A binder for this site on a bacterial N-acetylmuramoyl-L-alanine amidase has to match a chemically mixed surface. A helix and its neighboring strands present greasy side chains alongside charged groups and exposed backbone. Covering the nonpolar parts is generally favorable, but any polar group buried along the way needs a partner to replace the water it loses.

The target sequence is: MIMRTITLIIIHCSATPEGRRLDFETCRRDHIRHRGFTDIGYHFYITRDGEIHRGRPLEKVGAHCKNHNRHSIGICYEGGLSEDCTPADTRTLMQKGSMLALLRELRLLFPKALIVGHHDLNPVKPCPCFDAVKEYRF

The starting binder, a nanobody of 118 residues, is: QLQLVESGGGLVQAGGSLRLSCTASGSYARMGWFRQGPGKEREFVASIYRSVDVAYYADSVKGRFTISRDNAKNTLYLQMNSLKSEDTAVYYCAAITSLLRDEDFEHWGKGTRVTVSS

Folding the sequences together gives this model.
């Protein structure tokens, strides 16, 4: 089995407001039916309860960041908008813990990969609505 | 294959305390406790990640139980305070070895019995 060369781990949010749920199966269906993807575009999706859902296998190219999919792993957390639909760091304590645990395991597998937010590669987007580069400097 | 060995079960009076231990034979990413009471389905109690100090609890045990681990001893603990008769169960240690491969707990101990008398 041939592993892709991974140089980026890219953090996303679902851009859903607090109080509204976007579970894994709904996110996957939206990507397939409305965006024409073969599968959910992310490799991992973290719901507000902190559960880590597996998206695409790591060896498969994602569909989450234009021009950066072939060399990256995409991780999305459910949230990113306040109740009034303004960009905000809505991560729950459970999501923060799950994200950090997942990233530490990915760092062992891909020690040279940079951990960045979608905004760091596309500055017009507020996604993931927190400073991933600063938070995950380990 | 990862092996999980529980200990610390026993008979305790209602309102009392008990501390369970689970020693793992190898690497894990997340460990937790489940329990199965008489005539009931197995239910989640608590879990914790190896690499971060973030714990999850079932509503029925919040504020009474504390999960922790000692990475040097590769051991998971469950401190159970203010025990109730409803806490009577066989308690199982469970583990996820890799967050990258496993979506659910696939490694289980044989369990340790806790009996809470009134």

Residues are numbered sequentially along each chain, with no antibody numbering scheme. All structures and outcomes here come from computation, and none from measurement.

In the starting model, binder residues from Tyr49 to Tyr56 lie against the target helix, while the binder loop from Ser98 to Glu103 spans that helix and the strand bearing target Arg54. Each mutant is built on the current lead and compared with it, beginning with this design.

The first mutant changes binder aspartate 102, which only grazes target Arg54, to serine. For this variant, the interface is predicted to bind far better, and it becomes the current lead. Serine makes just as little contact. Elsewhere, binder Tyr56 gains a hydrogen bond to the backbone of target Ser98, and binder Val54 leaves target Gly97. These small shifts hardly explain the gain, though removing a charge may make the loop cheaper to desolvate.

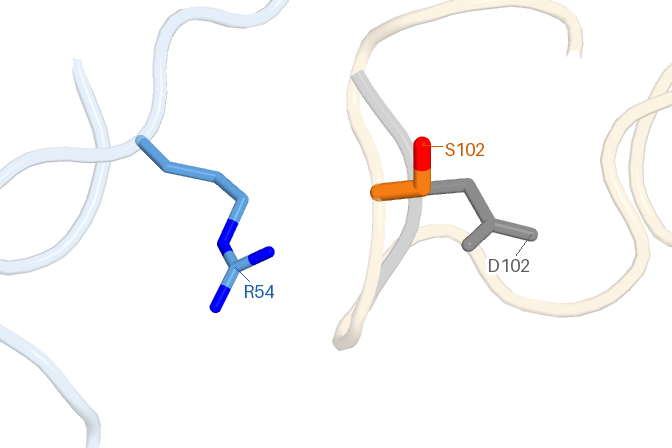
Aspartate 102 to serine beside target Arg54, with the old side chain in gray, the new one in orange and the target in blue. Each close-up shows one of several predicted models, with close polar atoms joined by dashes; some don't hold up in repeat predictions, and the text doesn't count them.

Binder serine 98, which hydrogen-bonds to target Glu105, is changed to tyrosine. For predicted binding, the substitution is strongly detrimental. No reliable bound arrangement emerges, plausibly because the ring needs more room than this position offers.

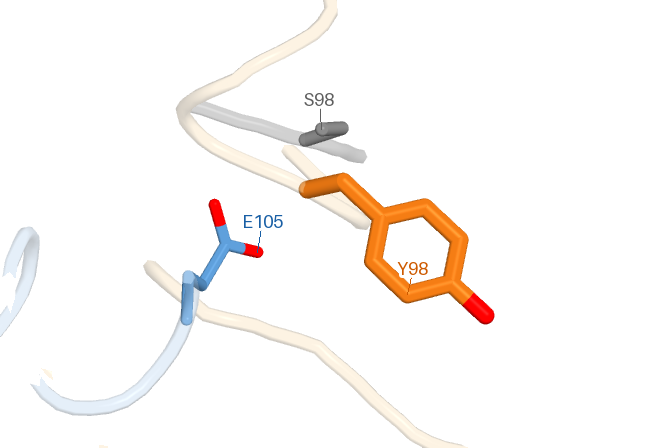
Binder serine 98 to tyrosine, shown with target Glu105.

A double mutant changes binder serine 51 to leucine and leucine 100 to lysine. The serine has a backbone hydrogen bond with target Arg104, and the leucine rests against target Glu105, Leu106 and Leu109. The computed effect on binding is very unfavorable, and the complex cannot be placed with confidence. Putting a charge against target leucines is probably costly, but either substitution could be responsible.

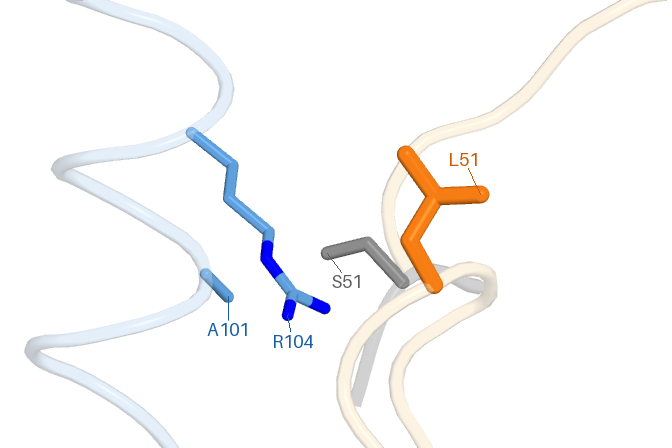
Serine 51 to leucine near target Ala101 and Arg104, with the mutant laid onto the earlier design's pose.

Next come binder tyrosine 49 to valine and tyrosine 56 to phenylalanine. Both tyrosines hydrogen-bond to target Ser98; the first also lies against it and target Ala101, while the second touches target Met94 and bonds to its backbone. There is reason to expect that this pair makes binding much weaker. With no dependable model of the complex, the loss of one ring cannot be separated from the loss of the other's hydroxyl.

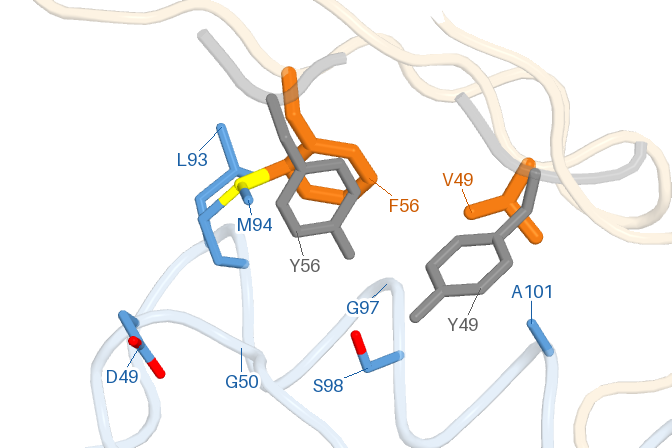
Tyrosine 49 to valine and tyrosine 56 to phenylalanine, among target residues including Met94, Ser98 and Ala101.

Binder valine 52, nestled against Gly97, Leu100 and Ala101 of the target helix, is changed to histidine. The computed verdict is reduced binding. His52 instead contacts target Met94 and hydrogen-bonds to target Ser98, while binder Tyr49 leaves the helix for target Glu51 and Ile52. The new hydrogen bonds apparently do not repay the lost nonpolar fit.

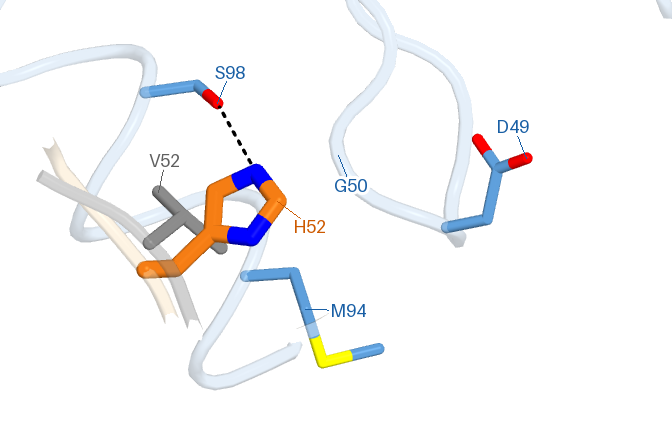
Valine 52 to histidine near target Met94 and Ser98, with the old binder laid onto the new pose.

Tyrosine 49 to valine is now paired with binder leucine 99 to isoleucine. The tyrosine covers target Ser98 and Ala101, and the leucine lies against target Ala101, Leu102 and Glu105, with a backbone hydrogen bond to the glutamate. This variant is predicted to bind far worse, and its placement is uncertain. Suspicion falls on Val49, common to two such mutants, although it is not isolated in either.

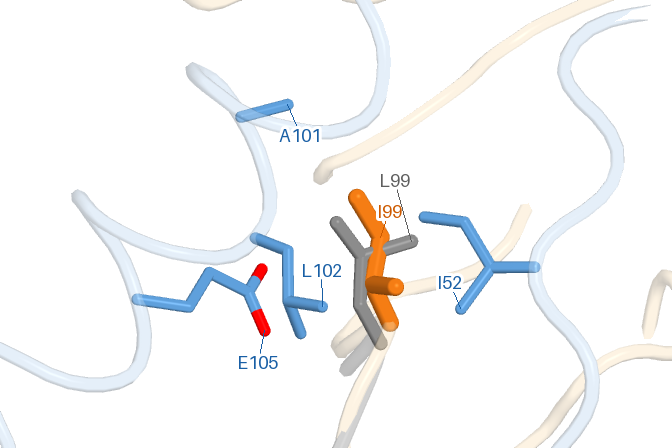
Leucine 99 to isoleucine, shown with target Ile52, Ala101, Leu102 and Glu105.

Another mutant changes binder alanine 29 to serine and arginine 30 to lysine. The alanine scarcely reaches target Glu105, and the arginine forms a salt bridge with target Glu51. For modelled binding, the pair is beneficial, and both substitutions enter the current lead. Ser29 hydrogen-bonds to target Glu105 as binder Ser98 lets go of it, while Lys30 finds no lasting partner. The added hydroxyl is an attractive explanation, but the credit belongs to the pair.

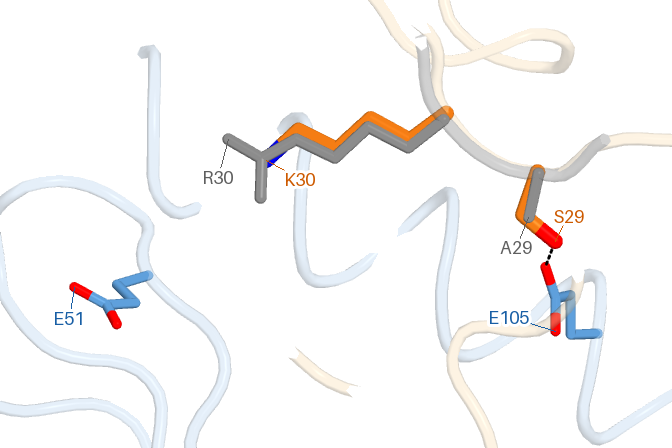
Alanine 29 to serine and arginine 30 to lysine, shown with target Glu51 and Glu105.

Binder serine 98 to tyrosine is then combined with arginine 101 to glutamate. The serine now only brushes target Glu105, and the arginine's backbone hydrogen-bonds to target Arg54. The predicted effect is severely detrimental, leaving no trustworthy pose. Since Tyr98 alone is damaging in an earlier lead, this result says little about the glutamate.

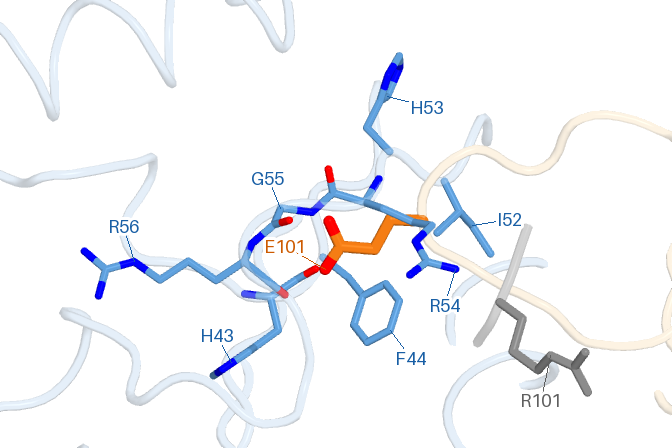
Arginine 101 to glutamate near target Phe44, His53 and Arg54, with the mutant laid onto the earlier design's pose.

Binder tyrosine 56 is changed to aspartate. The tyrosine leans on target Met94 and hydrogen-bonds to its backbone, as well as to the backbone and side chain of target Ser98. There is reason to expect stronger binding, and Asp56 joins the current lead. It keeps the Met94 contact without those hydrogen bonds, while binder Val54 also reaches Met94 and binder Ser98 regains target Glu105. A shorter side chain may let its neighbors settle more closely, which would outweigh the bonds given up.

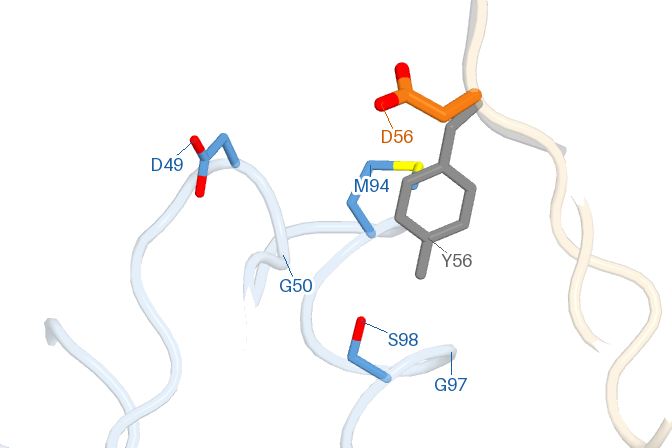
Tyrosine 56 to aspartate, among target residues including Met94, Gly97 and Ser98.

Binder valine 52, still against target Gly97, Leu100 and Ala101, is changed to threonine. The verdict is reduced binding in the model. Thr52 loses the Gly97 contact, and the bond from binder Ser98 to target Glu105 disappears. Threonine is shaped like valine but has a hydroxyl in place of a methyl, so this result, like the one for histidine, suggests a preference for a nonpolar side chain.

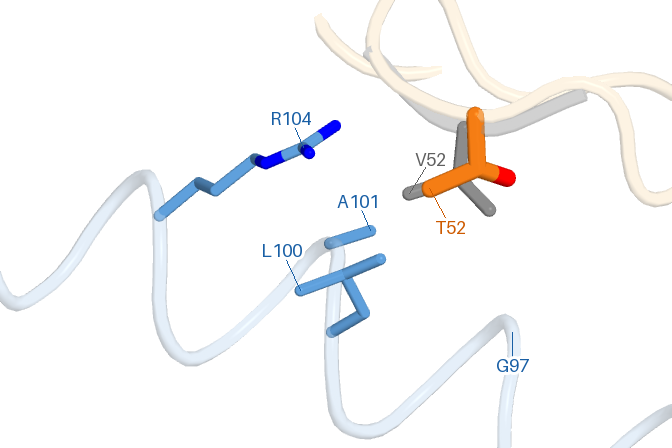
Valine 52 to threonine, shown with target Gly97, Leu100, Ala101 and Arg104.

Binder arginine 101, bonded through its backbone to target Arg54, is changed to glycine. For this variant, the interface is expected to bind worse. The backbone bond survives, but binder Tyr49 moves from the helix to target Glu51, which also forms a salt bridge with binder Lys30. The arginine side chain may matter indirectly, through its charge or by keeping the loop less flexible than glycine does.

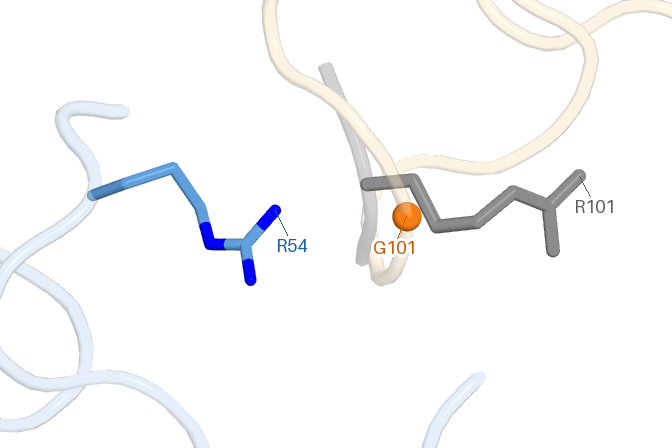
Arginine 101 to glycine, shown with target Arg54.

Binder leucine 100, in contact with target Glu105, Leu106 and Leu109, is changed to glutamine. For computed binding, this is highly detrimental. Gln100 holds no stable contact, the nanobody shifts, and binder Ser98 loses its bond to target Glu105. The leucine seems to be a hydrophobic anchor that a polar side chain cannot replace, which also fits the earlier mutant containing lysine here.

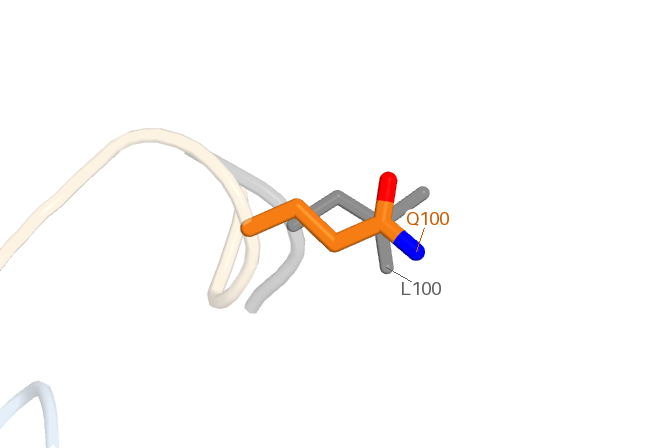
Binder leucine 100 to glutamine, with the old binder laid onto the new pose and no target residue close enough to draw.

The next pair is binder serine 29 to leucine and tyrosine 49 to phenylalanine. The serine hydrogen-bonds to target Glu105, and the tyrosine bonds to target Ser98 while covering it and Ala101. The effect on predicted binding is strongly unfavorable, and no convincing complex forms. Each substitution removes a hydroxyl, and leucine also adds bulk beside a charge, but their shares of the loss are unknown.

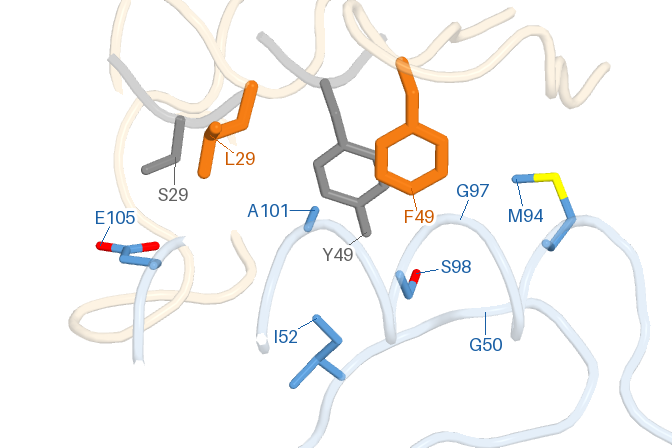
Serine 29 to leucine and tyrosine 49 to phenylalanine, among target residues including Ser98, Ala101 and Glu105.

Binder valine 52 to methionine comes together with arginine 101 to glutamate. The valine sits on target Gly97, Leu100 and Ala101, and the arginine's backbone bonds to target Arg54. There is reason to expect much weaker binding. The bound geometry is unresolved; a long methionine might crowd the helix, or the charge reversal might account for everything.

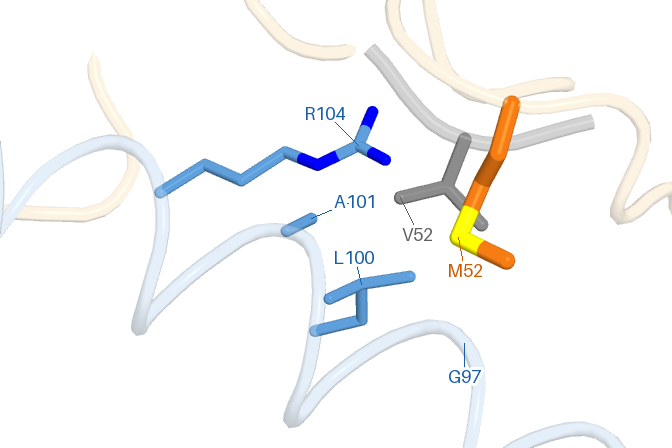
Valine 52 to methionine, shown with target Gly97, Leu100, Ala101 and Arg104.

Changing binder aspartate 56 to tyrosine and serine 102 to aspartate restores two starting residues. In the current lead, Asp56 touches target Met94 and Ser102 skims target Arg54. The predicted verdict is greatly reduced binding. Tyr56 recovers hydrogen bonds to target Met94 and Ser98, and Asp102 rests against Arg54, but binder Ser98 loses target Glu105 and binder Leu99 loses target Ile52. This agrees with the two forward substitutions and cautions against judging a residue by its own contacts alone.

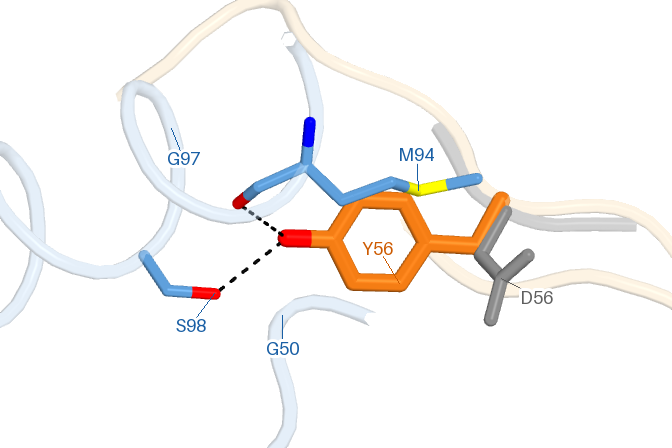
Aspartate 56 to tyrosine, shown with target Gly50, Met94, Gly97 and Ser98.

Binder tyrosine 49, which covers target Ser98 and Ala101 and hydrogen-bonds to the former, is changed to tryptophan. This variant binds worse in the prediction. Trp49 extends its reach to target Ile52 and Gly97 but makes no hydrogen bond, while binder Val54 and Glu103 pick up target Leu93 and Ile52, respectively. Broader contact apparently cannot make up for tyrosine's fit and hydroxyl.

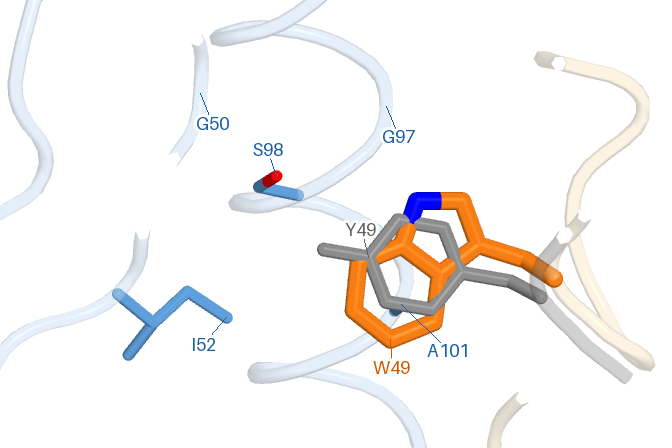
Tyrosine 49 to tryptophan, among target residues including Ile52, Gly97, Ser98 and Ala101.

Tyrosine 49 to phenylalanine is now paired with binder alanine 55 to threonine. The tyrosine again starts on target Ser98 and Ala101, and the alanine is at the fringe of target Met94. For predicted binding, the pair is detrimental. Phe49 lies on target Gly97, Ser98 and Ala101 without a hydrogen bond, and Thr55 stays peripheral. The missing hydroxyl is the likelier cause, in keeping with the tryptophan result, though threonine may contribute.

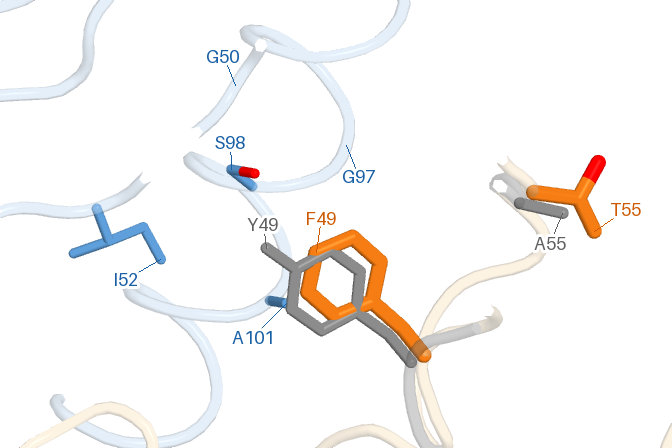
Tyrosine 49 to phenylalanine and alanine 55 to threonine, among target residues including Gly97, Ser98 and Ala101.

Binder arginine 101, with its backbone bond to target Arg54, is changed to glutamate on its own. The computed effect is very detrimental, with no well-defined pose. This substitution could therefore suffice to explain both double mutants that contain it. Glutamate fares worse than glycine, which suggests that a negative charge here costs more than simply losing arginine, perhaps through repulsion from target Glu105 or binder Glu103.

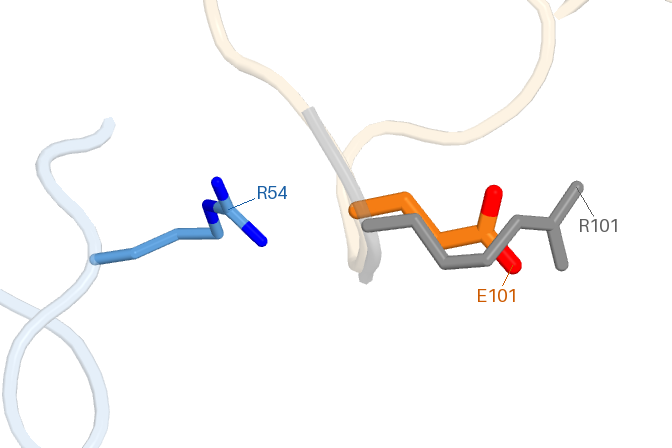
Arginine 101 to glutamate, shown with target Arg54.

The best design of the series carries alanine 29 to serine, arginine 30 to lysine, tyrosine 56 to aspartate and aspartate 102 to serine. Its interface is modelled with confidence, and it is predicted to bind far better than the start.

Its sequence is: QLQLVESGGGLVQAGGSLRLSCTASGSYSKMGWFRQGPGKEREFVASIYRSVDVADYADSVKGRFTISRDNAKNTLYLQMNSLKSEDTAVYYCAAITSLLRSEDFEHWGKGTRVTVSS

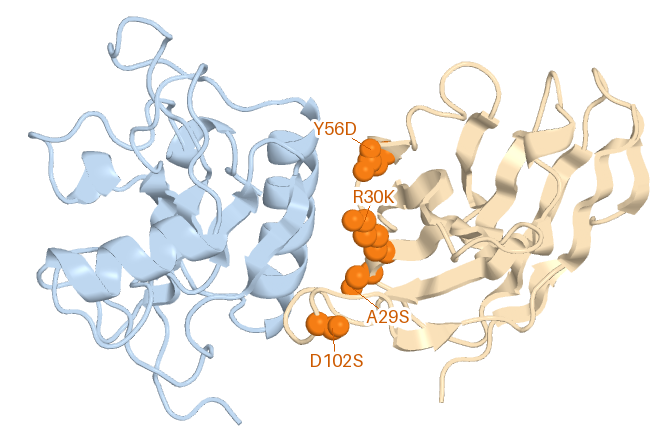
The whole final complex, with the target in pale blue, the binder in pale orange and the side chains that differ from the start as orange spheres.

Against this target, the predictions favor nonpolar contact along the helix, bordered by well-placed hydroxyls. Binder Leu100 covers target Leu106 and Leu109, and binder Leu99 bridges target Ile52 and the helix, although its contribution is not isolated. Binder position 52 is best served by a compact, nonpolar valine, and position 49 by tyrosine, which offers target Ser98 both a ring and a hydrogen bond. Small serines at binder positions 29 and 98 partner target Glu105.

At the strand, the predictions favor arginine at binder position 101, its backbone bonded to target Arg54, and serine over aspartate at 102. Beside target Met94 they prefer a short aspartate to tyrosine at binder position 56, so the value of an acidic residue depends on where it sits. In the binder, they argue against polar side chains at 52 and 100, a bulky ring at 98, negative charge at 101 or 102, and giving up the tyrosine at 49.